The target is a DUF1825 domain-containing protein from Eurybiavirus, or possibly one domain of it: MKFFQSEVVQQELHQMQELYMDINKMGLMLSLDQKKEQLQKMMRLIEIQQTMYMRVSLSEDPEAKKLVDQVKNAAAMLGMPKEEIGPQFYDKLKENVRKMMKELPE

The starting design is a 92-residue minibinder: SPIRIFLLGFAALVAFFILMREIQEEEEEEEEEEDEEEVEERLERFIEIVRPKLRRVVSVIGDGEDEEEEEEEDDDEEVDEIVESIVRLIRN

Here is the predicted structure of the unmutated complex.
Amino acid sequence: MKFFQSEVVQQELHQMQELYMDINKMGLMLSLDQKKEQLQKMMRLIEIQQTMYMRVSLSEDPEAKKLVDQVKNAAAMLGMPKEEIGPQFYDKLKENVRKMMKELPE
Amino acid sequence: SPIRIFLLGFAALVAFFILMREIQEEEEEEEEEEDEEEVEERLERFIEIVRPKLRRVVSVIGDGEDEEEEEEEDDDEEVDEIVESIVRLIRN
């Protein structure tokens, strides 16, 4: 797929994988600083995913259109209406993470 | 596969959003505050509802057209990693 052959997109995918692994390597009993770091990594992961979704959704490549359909189908399988998938979904995700960060003591 | 990475990442974010929304909505619908044990019990119940759905999504993503013979062990491991990531974010 030409869209994912881009060096920029490949770097973003690797960043996502690294962020996932970093979050998974963190233990269950985190210090306050570690919780803040974990939420910051989650915020970056959401931002990368949002950027890639926008690129895919704006592409006229048939494979990109198929991928958007797959994203919406995956959401529906998880119980989320396909109509909720879009730029507002990612903004709500970031808002959720920001609320979790505000609830942490200083 | 880059497509798989993107779709799995998206599925994880959707699962996280659903779990957070369900926990938040039930807290708002209840007239009384819940203690930590009640919140944990609800979280585990929601996780067990979401886990098989997420496993199905992972199977569909990995099953492009040529992945039927892949072992279920790989799909289960990816699902477990996603679930653990979500649990850590919510519990912490």
């Amino acid at each position: 797929m030409k869209f994912f052959q881009s060096e920029v997109v490949q770097q973003e995918l690797h960043q996502m994988q690294e962020l996932y692994m970093d979050i998974n390597k963190m233990g269950l009993m985190l210090s306050l600083d570690q919780k803040k770091e974990q939420l910051q990594k989650m915020m970056r992961l959401i931002e990368i995913q949002q950027t890639m979704y926008m690129r895919v959704s704006l592409s006229e490549d048939p494979e990109a259109k198929k991928l958007v359909d797959q994203v919406k189908n995956a959401a529906a399988m998880l119980g989320m209406p396909k109509e909720e998938i879009g730029p507002q979904f990612y903004d709500k995700l970031k808002e959720n993470v920001r609320k979790m960060m505000k609830e942490l003591p200083e | 596969s880059p497509i798989r990475i993107f779709l799995l990442g998206f599925a994880a974010l959707v699962a996280f959003f659903i779990l957070m929304r369900e926990i938040q909505e039930e807290e708002e619908e209840e007239e009384e505050e819940e203690d930590e044990e009640e919140v944990e019990e609800r979280l585990e119940r929601f996780i067990e509802i979401v886990r098989p759905k997420l496993r199905r999504v992972v199977s569909v993503i990995g099953d492009g057209e040529d992945e039927e013979e892949e072992e279920e062990e790989d799909d289960d491991e990816e699902v477990d990693e996603i679930v653990e990531s979500i649990v850590r974010l919510i519990r912490n």

The site is mostly helical, with a hydrophobic surface that includes the target's Met42, Val71, Leu78, Phe89 and Leu93. The binder lays its first helix across it, while its second and third helices meet the flanks. All structures and binding outcomes here come from computation, and none from measurement. Each round is compared with the reference, the best design so far.

## Round 1: a loop glutamate

The binder's Glu65 lies in a loop, with no lasting target contact. What does Glu65Ala do?

Predicted affinity is essentially unchanged. Alanine also stays clear of the target, which probably explains the indifference. The reference stands.

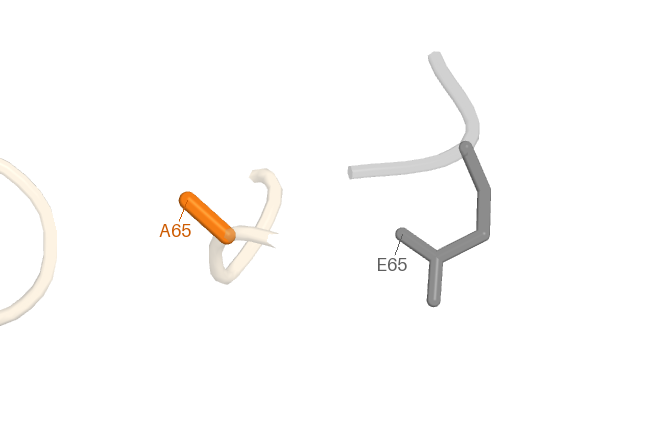
Glu65Ala, with no target residue near enough to draw; in the close-ups, old side chains are gray, new ones orange and target residues blue. Each close-up shows one of several predicted models, with close polar atoms joined by dashes; only those that persist from model to model count as bonds in the text.

## Round 2: positions 17 and 57

The binder's Phe17 rests on the target's Met80, Phe89, Lys92 and Leu93, and its Val57 on Ala74, Met77 and Leu78. How does Phe17Val/Val57Lys fare?

Predicted binding is far weaker, and the pair is dropped. The complex is too uncertain to read. Losing the ring, placing a charge against hydrophobic residues, or both could be responsible.

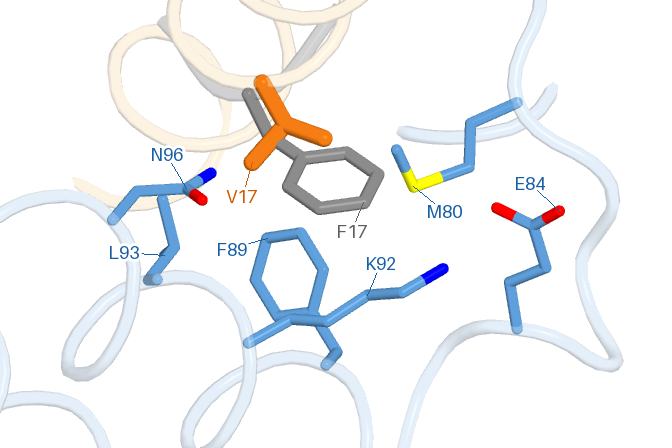
Phe17Val near the target's Met80, Phe89, Lys92 and Leu93.

## Round 3: positions 10, 18 and 54

The binder's Phe10 sits among the target's Val71, Ala75, Ile85, Phe89 and Tyr90, while its Ile18 and Leu54 touch Leu78. What follows from Phe10Tyr/Ile18Lys/Leu54Phe?

The set is predicted to impair binding severely and is discarded. No reliable pose emerges. A hydroxyl, a charge and extra bulk all arrive at hydrophobic contacts, and any might be at fault.

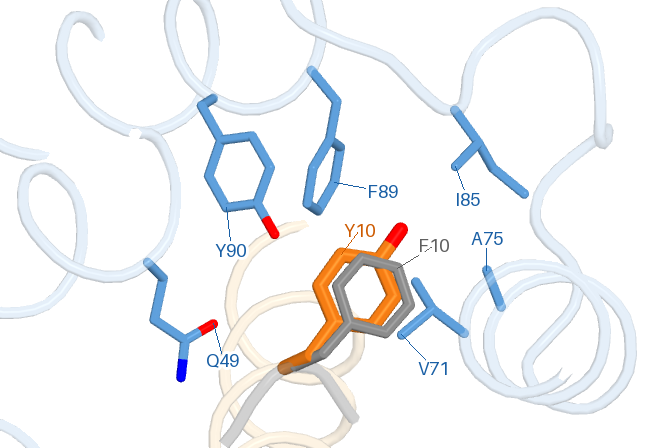
Phe10Tyr among the target's Val71, Ala75, Ile85, Phe89 and Tyr90.

## Round 4: positions 18, 56 and 88

The binder's Ile18 touches the target's Leu78, its Arg56 grazes Met77, and its Arg88 hydrogen-bonds to the backbone of Asn24 and Met26. What about Ile18Trp/Arg56Tyr/Arg88Met?

Predicted affinity is lower, so the reference stays. The binder's placement is uncertain. Methionine cannot supply arginine's hydrogen bonds, though the new rings could also contribute.

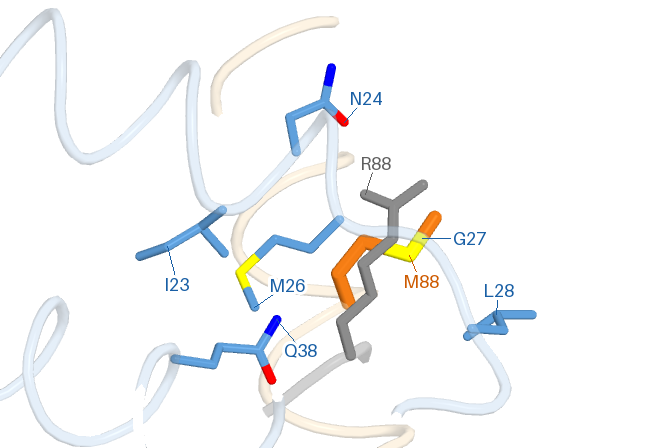
Arg88Met near the target's Asn24, Met26 and Gln38.

## Round 5: a shorter acid

On the third helix, the binder's Glu81 only brushes the target's Asn24. Does Glu81Asp matter?

It is predicted to be tolerated, without a gain, and is not kept. Aspartate retains both the charge and the glancing contact, so presumably little changes for the target.

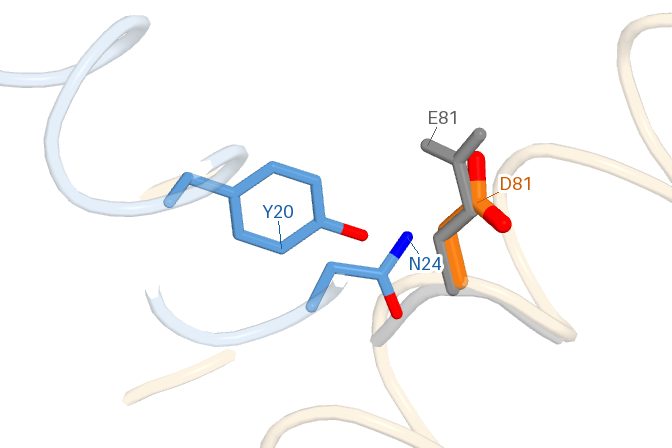
Glu81Asp near the target's Tyr20 and Asn24.

## Round 6: positions 7, 13 and 85

The binder's Leu7 meets the target's Leu67, Gln70 and Val71. Its Leu13 nestles among Met42, Leu45, Ile46, Gln49 and Leu93, and its Ser85 hydrogen-bonds to Asn24. Where does Leu7Phe/Leu13Val/Ser85Asn lead?

Predicted binding is much weaker, and the set is abandoned. No trustworthy pose remains. Valine may underfill leucine's pocket, or the larger residues may crowd their neighbors.

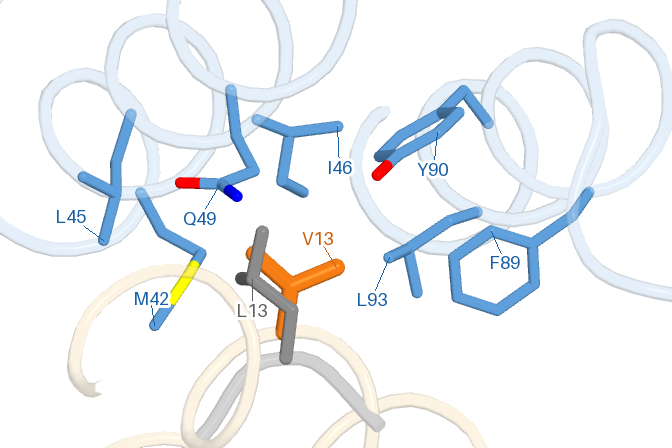
Leu13Val beside the target's Met42, Leu45, Ile46 and Leu93.

## Round 7: position 6

The binder's Phe6 lies against the target's Phe4, Gln49, Met52, Tyr53, Leu67 and Val71. What happens with Phe6Leu?

Predicted affinity holds about level, and phenylalanine stays. Leucine keeps the target's Phe4 and Met52 and picks up Leu13 and Met16. This broad pocket apparently accepts different hydrophobic shapes.

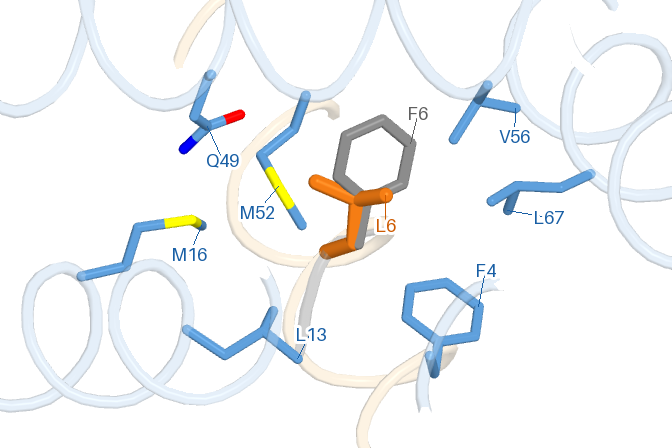
Phe6Leu among the target's Phe4, Leu13, Met16 and Met52.

## Round 8: a charge reversal

Return to the binder's Glu81, at the edge of the target's Asn24. What does Glu81Arg do?

It is predicted to strengthen binding greatly and becomes the reference. Arginine settles against Asn24. The first helix's contacts shift too, with the binder's Ile5 gaining the target's Tyr20 and its Phe6 gaining Met16. Since aspartate made no difference, reach or positive charge may matter, but these contacts hardly explain so large a gain.

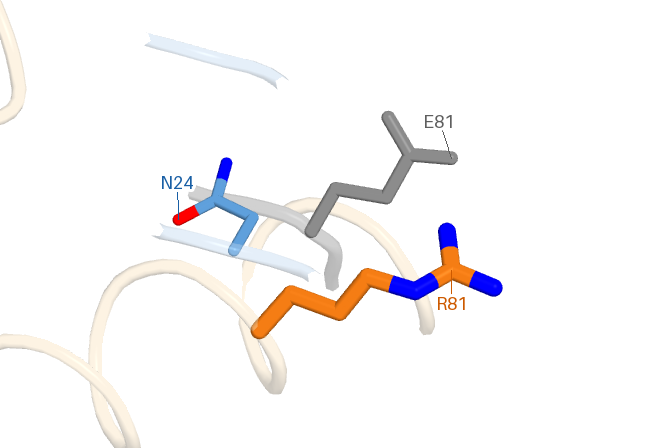
Glu81Arg beside the target's Asn24.

## Round 9: near the C-terminus

The binder's Arg91 has no persistent partner on the target. Will Arg91Leu change anything?

Predicted binding is about the same, and arginine remains. Leucine finds no partner either, so its hydrophobic surface probably goes unused.

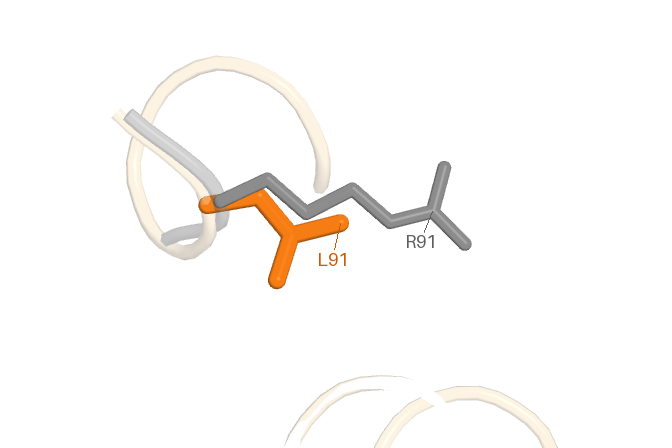
Arg91Leu, with no target residue close enough to show.

## Round 10: positions 2, 6 and 10

The binder's Pro2 now touches the target's Leu13. Its Phe6 contacts Met16, Gln49, Met52, Leu67 and Val71, and its Phe10 contacts Val71, Ala75, Ile85 and Phe89. How does Pro2Val/Phe6Tyr/Phe10Arg compare?

The combination is predicted to be very damaging and is rejected. The pose is unreliable. Arginine in a hydrophobic pocket is a natural suspect, although it is not tested alone.

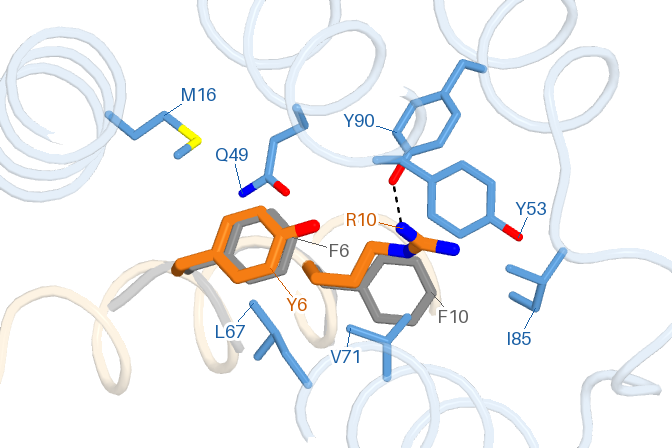
Phe6Tyr and Phe10Arg near the target's Met16, Gln49, Val71 and Ile85.

## Round 11: positions 5, 7 and 9

The binder's Ile5 touches the target's Gln17 and Tyr20, and its Leu7 touches Leu67, Gln70 and Val71. Its Gly9 scarcely reaches Tyr20 and Gln49. What comes of Ile5Tyr/Leu7Pro/Gly9Ser?

Predicted affinity is higher, and all three pass into the reference. Tyrosine keeps isoleucine's partners, proline retains only Gln70, and serine meets Leu45 and hydrogen-bonds to Gln49. The binder's Ile3 now covers the target's Leu67. Filling the space beside glycine may help, but the credit cannot be divided.

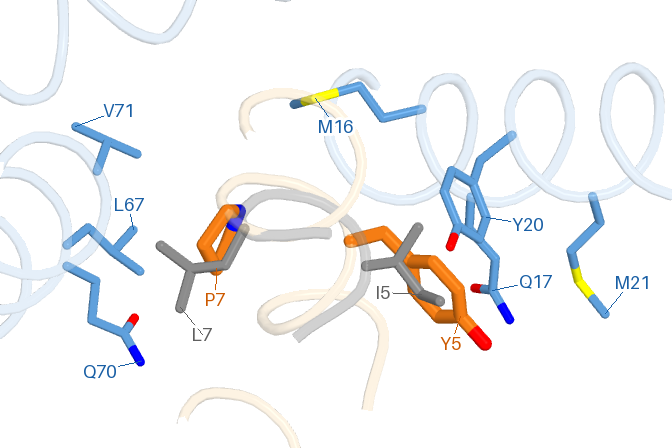
Ile5Tyr and Leu7Pro near the target's Gln17, Tyr20, Leu67 and Gln70.

## Round 12: positions 9 and 57

The binder's Ser9 touches the target's Leu45 and bonds to Gln49, while its Val57 rests on Ala74 and Met77. What is the effect of Ser9Val/Val57Phe?

Predicted affinity barely moves, so neither is kept. Valine loses the hydrogen bond but contacts Met16, Tyr20, Leu45 and Gln49, and phenylalanine adds Gln70. Extra packing may offset the lost bond.

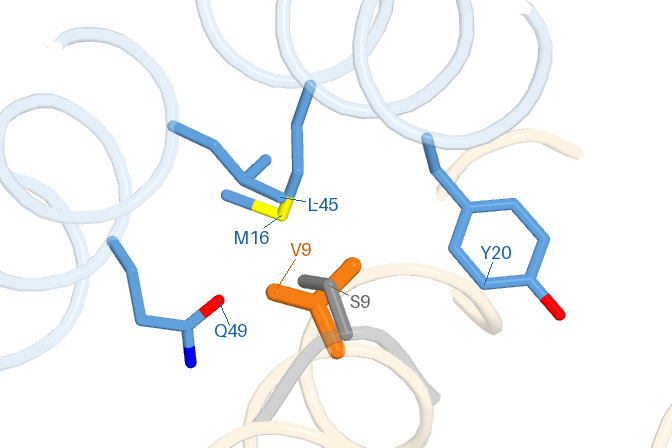
Ser9Val among the target's Met16, Tyr20, Leu45 and Gln49.

## Round 13: positions 17 and 84

The binder's Phe17 contacts the target's Met80, Glu84, Phe89, Lys92 and Leu93. The binder's own Glu84 skims the target's Leu28. How does Phe17Tyr/Glu84Asp turn out?

The pair is predicted to improve binding and joins the reference. Tyrosine keeps most of the ring's contacts and hydrogen-bonds to the target's Glu84, while aspartate lies against Leu28. The binder's Gln24 also gains a hydrogen bond to the target's Lys92, and its Glu27 a salt bridge to Lys99. A hydroxyl plausibly suits this polar rim, though neither replacement is isolated.

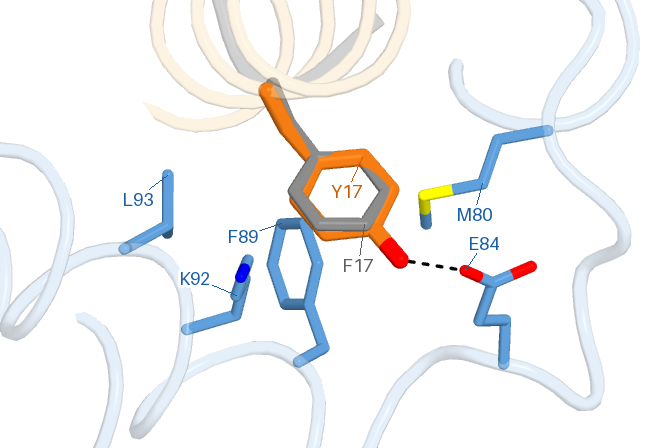
Phe17Tyr beside the target's Met80, Glu84, Phe89 and Lys92.

## Round 14: positions 10 and 24

The binder's Phe10 still meets the target's Val71, Ala75, Ile85 and Phe89, and its Gln24 bonds to Lys92. What does Phe10Ala/Gln24Arg bring?

It is predicted to weaken binding and is set aside. Alanine reaches only Val71, and arginine finds no stable partner. An emptied pocket and a lost hydrogen bond could both contribute.

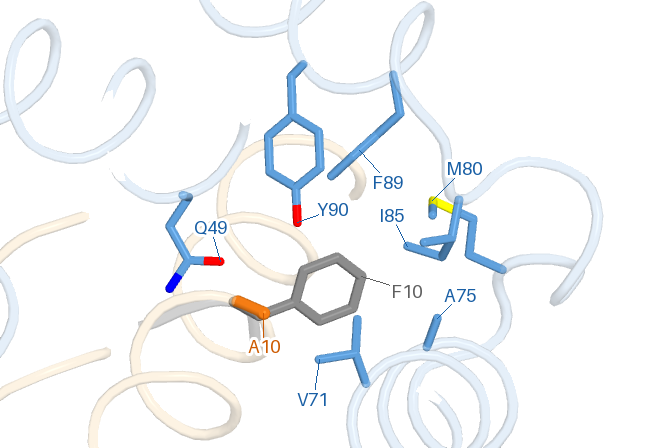
Phe10Ala near the target's Val71, Ala75, Ile85 and Phe89.

## Round 15: positions 12, 53 and 61

The binder's Ala12 now lacks a lasting contact, its Lys53 lies on the target's Leu78, and its Ile61 grazes Gln70. How about Ala12Met/Lys53Arg/Ile61Leu?

Predicted binding is comparable, and the reference holds. Methionine reaches the target's Tyr20 and Ile23, arginine bonds to the Leu78 backbone, and leucine meets Gln70. Added contacts need not raise predicted affinity.

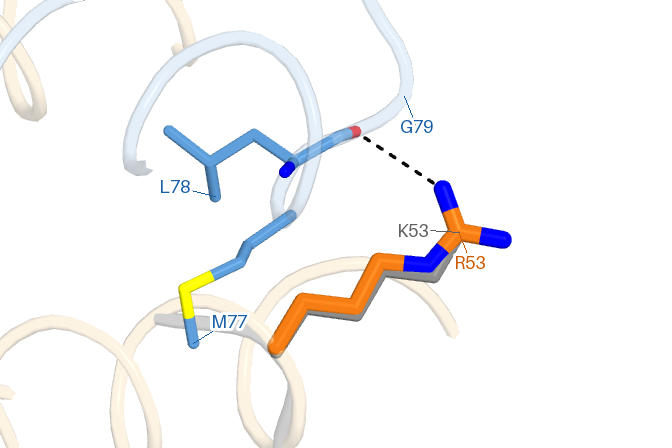
Lys53Arg beside the target's Met77, Leu78 and Gly79.

## Round 16: position 53 alone

The binder's Lys53 still lies on the target's Leu78. What does Lys53Arg do by itself?

It is predicted to be neutral and is not adopted. The backbone bond to Leu78 returns, along with a contact to Met77. At this edge, the bond may simply replace one with water.

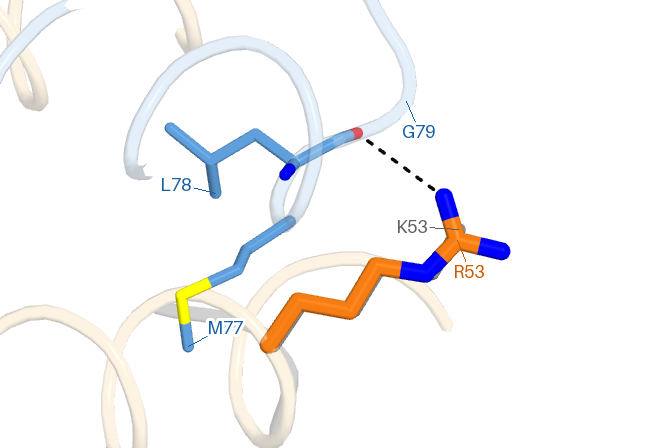
Lys53Arg as a single replacement, near the target's Met77, Leu78 and Gly79.

## Round 17: a helix glutamate

The binder's Glu28, on the first helix, holds no steady contact with the target. Does Glu28Ala make a difference?

Predicted affinity stays much the same, and glutamate is retained. Alanine makes no contact either. The binder's Glu27 loses its salt bridge to the target's Lys99, suggesting that this bridge contributes little.

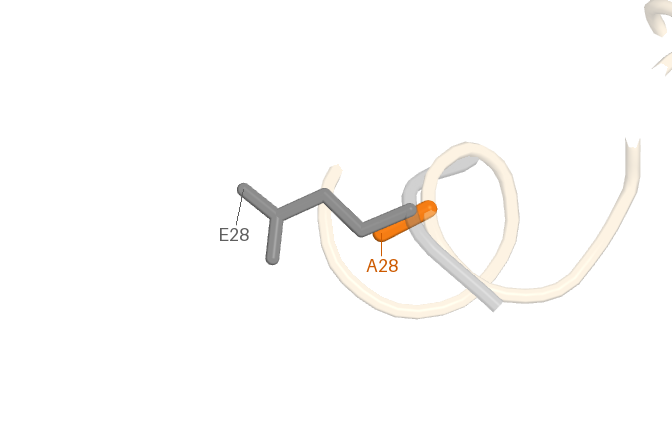
Glu28Ala, with no target residue within drawing range.

## What this target wants

The best design comes from round 13 and carries Ile5Tyr/Leu7Pro/Gly9Ser/Phe17Tyr/Glu81Arg/Glu84Asp. Its predicted binding is far stronger than the starting design's, and its interface is confidently modelled.

Its sequence is: SPIRYFPLSFAALVAFYILMREIQEEEEEEEEEEDEEEVEERLERFIEIVRPKLRRVVSVIGDGEDEEEEEEEDDDEEVDRIVDSIVRLIRN

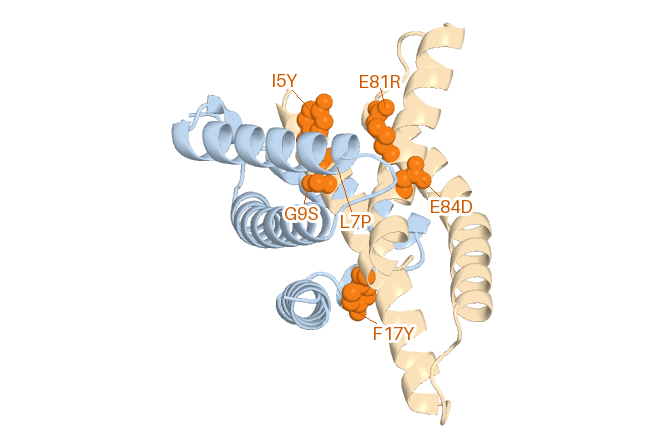
The final complex, with the target pale blue, the binder pale orange and side chains that differ from the start as orange spheres.

The predictions favor a hydrophobic face on the binder's first helix. Position 6 takes phenylalanine or leucine, Phe10 fills the pocket at the target's Val71 and Phe89, and Leu13 meets Ile46 and Leu93. Position 17 suits a ring, with tyrosine able to bond to the target's Glu84. The binder's Tyr5, Pro7 and Ser9 are favored as a group.

On the flanks, the predictions favor arginine over an acid at binder position 81, the only replacement that raises predicted affinity when tested alone. They also lean toward keeping the binder's Arg88 against the target's backbone, and hydrophobic residues at 18, 54 and 57 against the target's Ala74 to Leu78 stretch.

They argue against shrinking binder positions 10, 13 or 17 and against putting charges into hydrophobic contacts, although that evidence comes entirely from combined replacements. The replacements tried at 28, 53, 65 and 91 offer no predicted gain.